Target, an HPr family phosphocarrier protein from Eubacteriales: MKEYTYQVKNELGMHARPAGMFVKLAKQSQSVIEIQKGDKKVNVSRLLAVMGMGIRQGDTITLTVDGPDEEQVFPEVQKVCDEIL

Starting antibody Fv, each chain numbered sequentially: VH: QVQLQQSGPGLVKPSQTLSLTCGISGDSITSSNVDWNWLRQSPSRGLEWLGRTNVGRGGYNDYAVSMKSRITINPDTSRNQFSLQLNSVTPEDTAVYYCARDNREDEDTYGDGFDVWGRGTLVTVSS VL: QSVLTQPPSASGTPGQRVTISCSGSSSNSYLLSINWYQQVPGKPPKLLIYYSNKRLSGVSDRFSGSKSGTSASLAISGLQSEDEADYYCEAEVLKNNAYVFGGGTKLTVL

The predicted pose of the binder on its target:
């Protein structure tokens, strides 16, 4: 299992585009990808659930990747955070 | 059921502004999970993505790096349409211009391919 | 020069299986999707395949997509004369939030 803690920089927070990118990764991956903010934890394959977490600019979130291809998937999760979130 | 209807002049003089409009029927420009895109196609450059607009939560526009200094995409929610403006055109901007919607085929899909396209507008930049 | 490289042409005879390749020239996120489009002259591109291997509704099951690493393929089985068209692959490049298209492959049905 791989873990990445990230402070959101995007002024729109977790809007449809970054959420959609995580859905893309989940659908092409054999790993489970989850996002956590405080006590809320969601599988990122669920677009509306991710968008409903209320993640805003400045929030700290944790992404986890757990599965047989986690070594290939985890860098891609980090890229989504770093490039568009 | 969703259709994109393009309009705008097909001939533009060098150094002027190219302006096109894309009307949307069967969907709303305010759909929260949908980006609205402009693309173009020419023999010399092939298919090129120019930019997008999303009028959902907070709204945003993104433009291709090569186009950033000259391009504007404006949503018009009252008319359910979006526009392209490309400033300071040259003959290299001659192309068929398309508007397109992000793929909504799978309810989990966002931004994965363009599933609805306008018919295209040939814009020639010439004196 | 495109991030995605396709052969400029491909051909086959009716009934054959033809594949069209799409290769990334950089190591951009190959775990993201590769999309495939068919374009008949005078018409806009038509989306066939998204998420590398999912067929859009209404697209014949003779079309299939696959991806391995930074390489993707579109396969057309039972080739028919109406399959003669240009075929484009496309991907999203996370850097700069851009979409890139391959140069296209002209498929000829002999």

The site was a mostly helical face of the target, with hydrophobic Met21 and Leu25 among charged residues such as Arg17, Lys24 and Lys27. All structures and shifts in binding described here came from computation, not experiment. Each mutant was built on and compared with the best design so far, the template.

## Mutant 1: heavy 60

Phenylalanine went in place of heavy Tyr60, which lay against the target's Leu12, His15 and Arg17. The mutant ranked about level, so the template stayed. The new ring touched only His15, and the hydroxyl seemed dispensable.

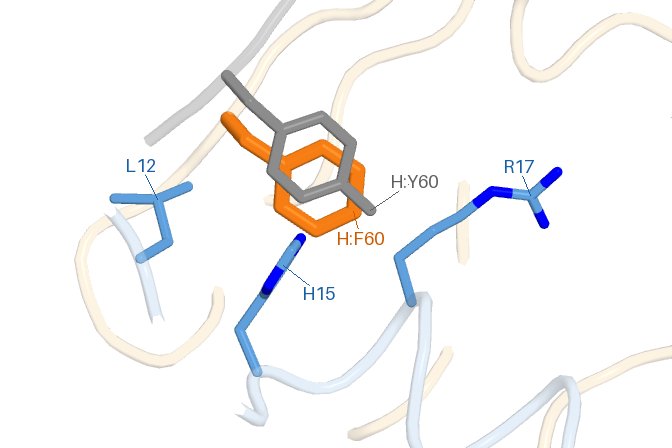
Phenylalanine (orange) in place of heavy Tyr60 (gray), with target Leu12, His15 and Arg17 (blue). Dashes in these pictures mark polar contacts in a single prediction; the text counts only contacts that most of the models share.

## Mutant 2: heavy 111, light 31

Tryptophan was put in place of heavy Gly111, whose backbone hydrogen-bonded to target Lys24, and serine in place of light Leu31, which touched target Val73 and Glu76. The pair ranked far worse and gave no reliable complex. Crowding by tryptophan or loss of leucine's packing could have been responsible.

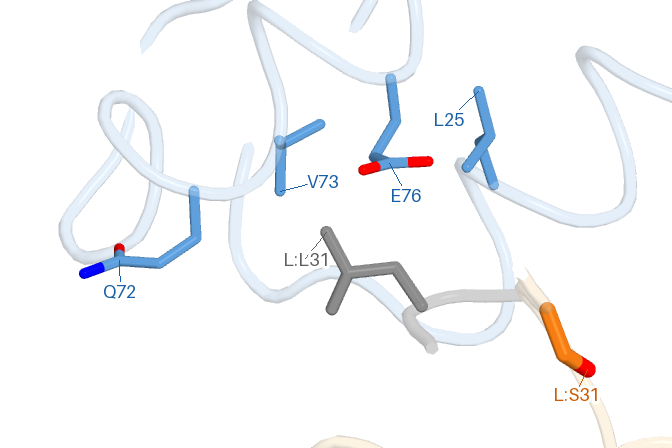
Serine at light 31, overlaid on the template's pose, with target Leu25, Val73 and Glu76.

## Mutant 3: heavy 35 and 110

Glutamate took the place of heavy Asp35, which grazed target Arg17, and methionine that of heavy Tyr110, which covered target Ala16, Arg17 and Gly20. Predicted binding hardly moved, and neither change was kept. Glu35 formed a salt bridge with Arg17 while Met110 touched only Ala16, so gains and losses may have cancelled.

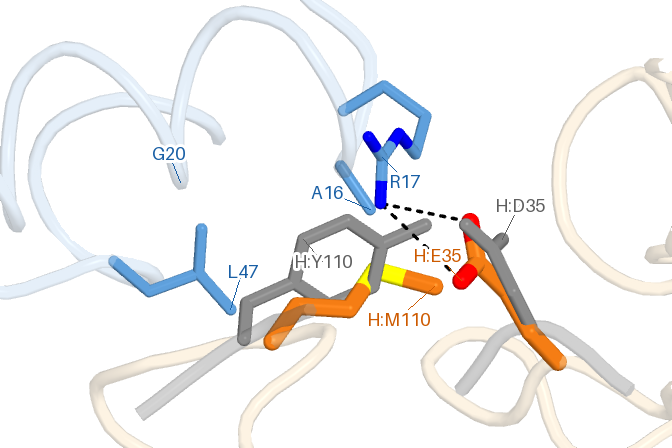
Glutamate at heavy 35 and methionine at heavy 110, with target Ala16, Arg17, Gly20 and Leu47.

## Mutant 4: light 31

Histidine was tried in place of light Leu31, beside target Val73 and Glu76. This ranked far worse, leaving the binding orientation uncertain. A flat, polar ring probably fitted poorly where leucine had packed.

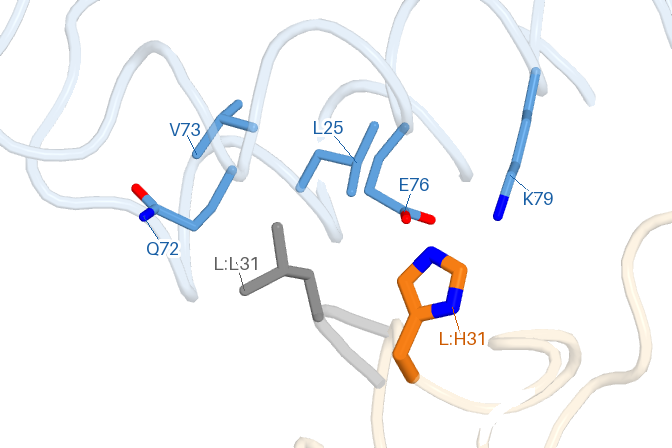
Histidine at light 31, overlaid on the template's pose, with target Leu25, Val73 and Glu76.

## Mutant 5: heavy 58

Tyrosine went in place of heavy Gly58, which only brushed target Leu12. The change was predicted to strengthen binding, and this mutant became the template. Tyr58 still just brushed Leu12, but light Leu31 now reached target Leu25. The benefit may have been indirect, through a shift in how the antibody sat.

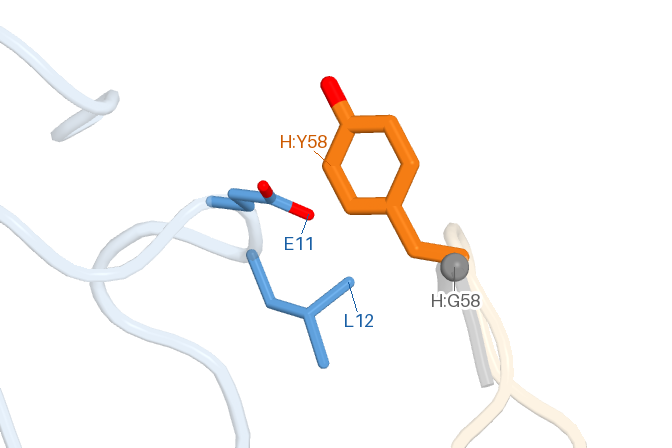
Tyrosine at heavy 58, with target Glu11 and Leu12.

## Mutant 6: heavy 105

Aspartate stood in place of heavy Glu105, which had no stable contact with the target. The mutant ranked worse. Asp105 skimmed target Lys27, light Asn97 picked up Arg17, and light Tyr30 lost Gln72. These scattered shifts offered no clear explanation.

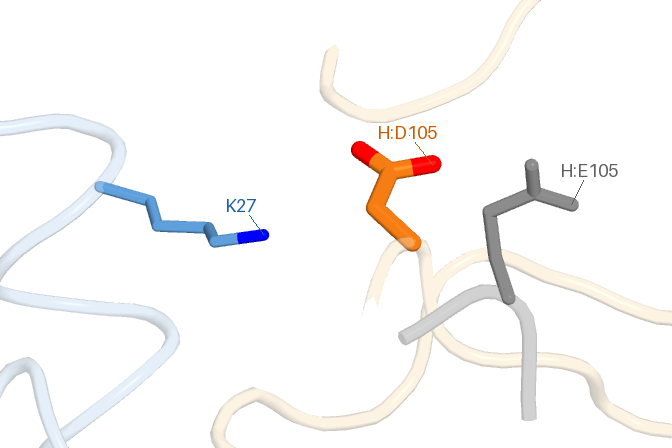
Aspartate at heavy 105, with target Lys27.

## Mutant 7: heavy 104

Methionine was placed at heavy Arg104, another residue without a lasting hold on the target. The result ranked far worse, and the complex could not be modelled with confidence. The arginine may have helped organize its acidic CDR-H3 loop.

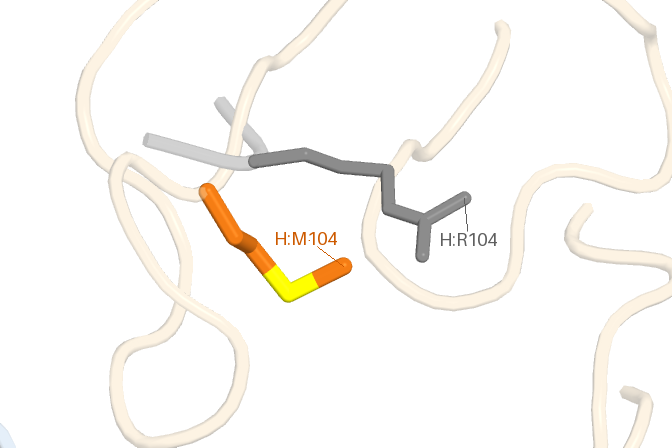
Methionine at heavy 104, with no target residue close enough to draw.

## Mutant 8: heavy 110, light 31

Threonine went in place of heavy Tyr110, then against target Arg17, Gly20 and Leu47, and tyrosine in place of light Leu31, against target Leu25 and Glu76. Together they ranked far worse, with no dependable docking. Histidine's earlier result cast suspicion on a ring at light 31, though neither change was tested alone.

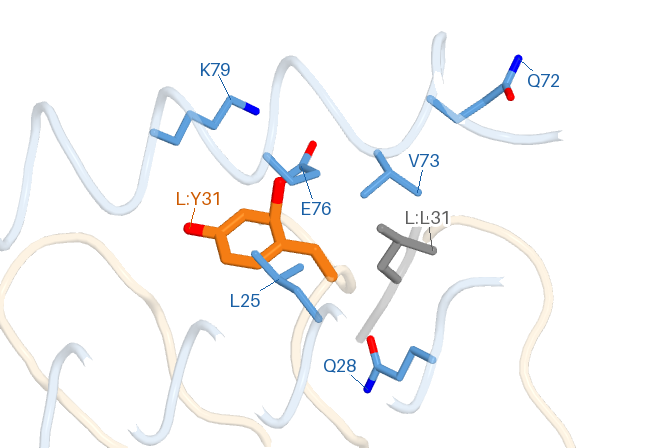
Tyrosine at light 31, with target Leu25, Gln28, Val73 and Glu76.

## Mutant 9: heavy 33

Phenylalanine was introduced in place of heavy Asn33, which rested on target Leu47. It ranked far worse, and the antibody's placement became doubtful. Despite the hydrophobic neighbor, there may have been no room for a ring.

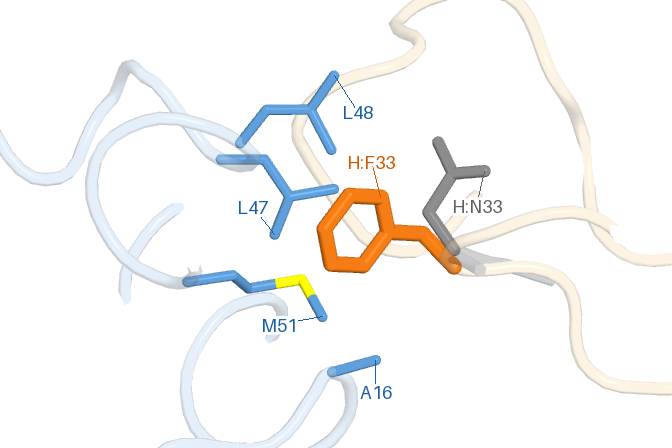
Phenylalanine at heavy 33, overlaid on the template's pose, with target Ala16, Leu47, Leu48 and Met51.

## Mutant 10: heavy 52

Glutamate took the place of heavy Arg52, whose positive charge sat near that of target Arg17. The reversal was predicted to weaken binding. Glu52 made only glancing contact with Arg17 and formed no salt bridge. Opposite charge alone apparently could not replace whatever support the arginine gave.

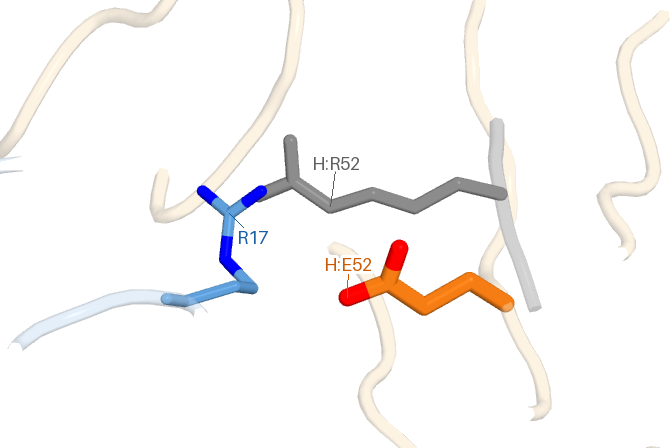
Glutamate at heavy 52, with target Arg17.

## Mutant 11: heavy 57 and 110

Aspartate went in place of heavy Arg57, near the like-charged target Arg56, and glutamate in place of heavy Tyr110, which touched target Arg17, Gly20 and Leu47. This mutant ranked far better and became the template, retaining Tyr58.

Neither new residue held a steady contact. Instead, heavy Arg104 settled against target Ala16 and Leu47 and hydrogen-bonded to Ala16's backbone, while heavy Asp108 lost its salt bridge to target Arg46. Relieved repulsion, a rearranged CDR-H3, or both could explain the gain.

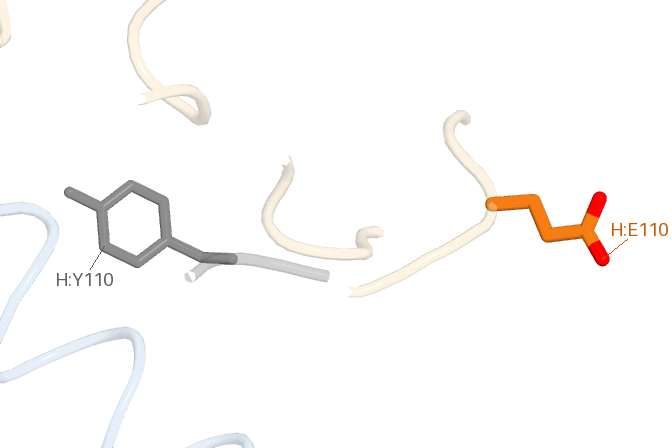
Glutamate at heavy 110, with the earlier binder overlaid on the mutant's pose and no target residue close enough to draw.

## Mutant 12: light 32

Valine was tried in place of light Leu32, by then only grazing target Gln28. It ranked far worse, without a trustworthy binding arrangement. So faint a contact did not explain this; the leucine may have supported the shape of CDR-L1.

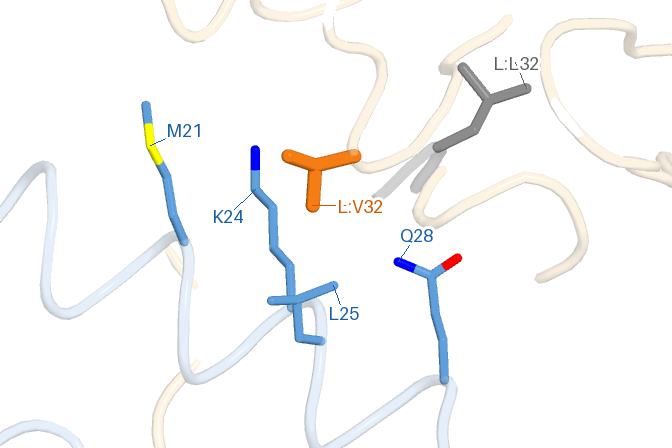
Valine at light 32, with target Met21, Lys24, Leu25 and Gln28.

## Mutant 13: light 94

Isoleucine went in place of light Leu94, which nestled among target Met21, Lys79, Val80, Glu83 and Ile84 and hydrogen-bonded through its backbone to Arg17. Predicted binding weakened. Ile94 kept only Met21 and Ile84, and both it and light Val93 lost their backbone bonds to Arg17. Branching closer to the backbone probably spoiled the fit.

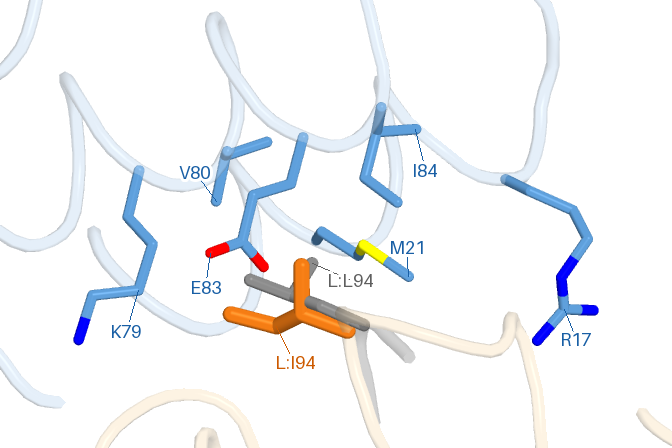
Isoleucine at light 94, with target Arg17, Met21, Lys79, Val80, Glu83 and Ile84.

## Mutant 14: light 31

Isoleucine stood in place of light Leu31, which leaned on target Leu25 and Glu76. The mutant ranked worse. Ile31 made no consistent contact, and light Ser33 lost target Lys24, suggesting that leucine's shape mattered as well as its hydrophobicity.

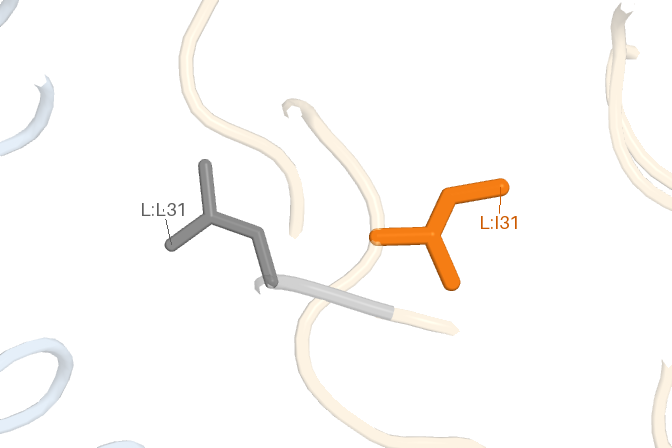
Isoleucine at light 31, with the template overlaid on the mutant's pose and no target residue close enough to draw.

## Mutant 15: heavy 112, light 32

Threonine went in place of heavy Asp112, salt-bridged to target Lys24, and phenylalanine in place of light Leu32, at the edge of target Gln28. The combination ranked far worse and yielded no convincing complex. Losing the charge pair or disturbing CDR-L1 could each have contributed.

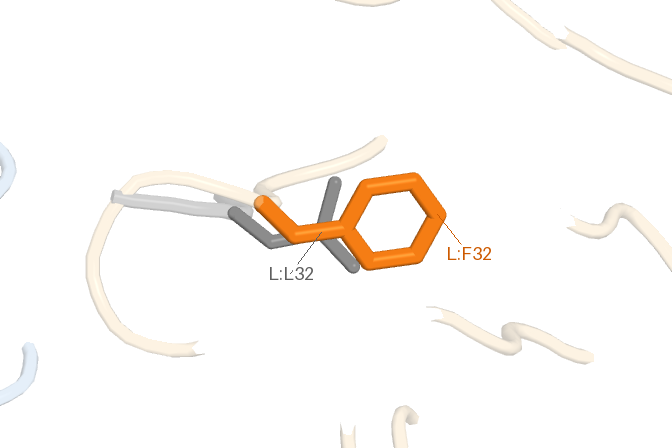
Phenylalanine at light 32, with no target residue close enough to draw.

## Mutant 16: heavy 32

Glutamate was put in place of heavy Ser32, which lightly touched target Ala16, Leu48 and Met51. The change was predicted to weaken binding greatly. Glu32 found no stable partner, heavy Arg104 lost its hydrogen bond to Ala16, and heavy Asp106 let go of Leu47. A longer, charged side chain beside this hydrophobic patch probably displaced CDR-H3.

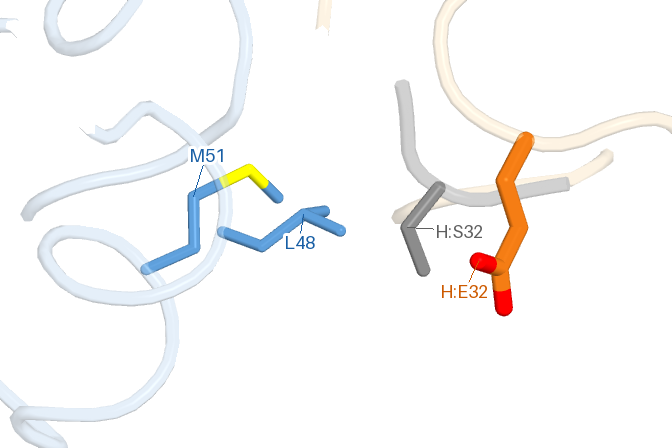
Glutamate at heavy 32, with target Leu48 and Met51.

## What the predictions favored

The best design was mutant 11, with heavy Asp57, Tyr58 and Glu110. It ranked far better than the starting antibody, and its interface was modelled with confidence.

Final sequence: VH: QVQLQQSGPGLVKPSQTLSLTCGISGDSITSSNVDWNWLRQSPSRGLEWLGRTNVGDYGYNDYAVSMKSRITINPDTSRNQFSLQLNSVTPEDTAVYYCARDNREDEDTEGDGFDVWGRGTLVTVSS VL: QSVLTQPPSASGTPGQRVTISCSGSSSNSYLLSINWYQQVPGKPPKLLIYYSNKRLSGVSDRFSGSKSGTSASLAISGLQSEDEADYYCEAEVLKNNAYVFGGGTKLTVL

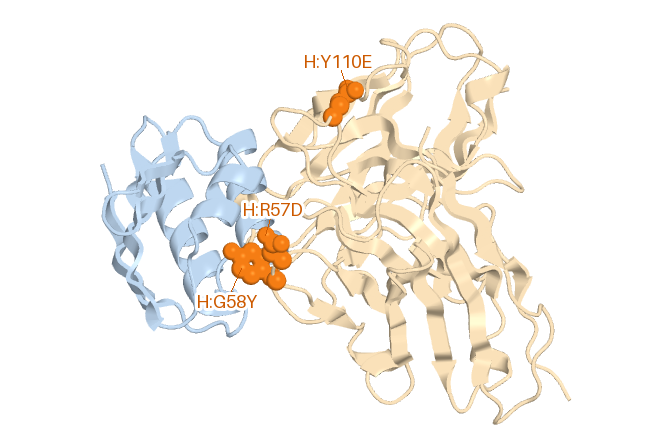
The final complex, target in pale blue and binder in pale orange, with changed side chains as orange spheres.

The predictions favored leucine at light 31, against target Leu25 and Glu76, and at light 94, against Met21 and its neighbors. Acidic side chains met the target's basic ones: light Glu92 paired with Arg17 and Lys24, heavy Asp112 with Lys24, and heavy Glu107 with Arg46.

Aromatic rings suited heavy 58 and 60 near target His15, with Tyr58 ultimately also reaching Met14, Met51 and Arg56. Heavy Arg104 and Asp106 hydrogen-bonded to the target's backbone at Ala16 and at Leu47 and Leu48, respectively. Acidic residues at heavy 57 and 110 were favored as a pair.

The predictions argued against a ring at heavy 33, glutamate at heavy 32 or 52, and replacing heavy Arg104. Even conservative changes were disfavored at heavy Glu105 and at light Leu31, Leu32 and Leu94.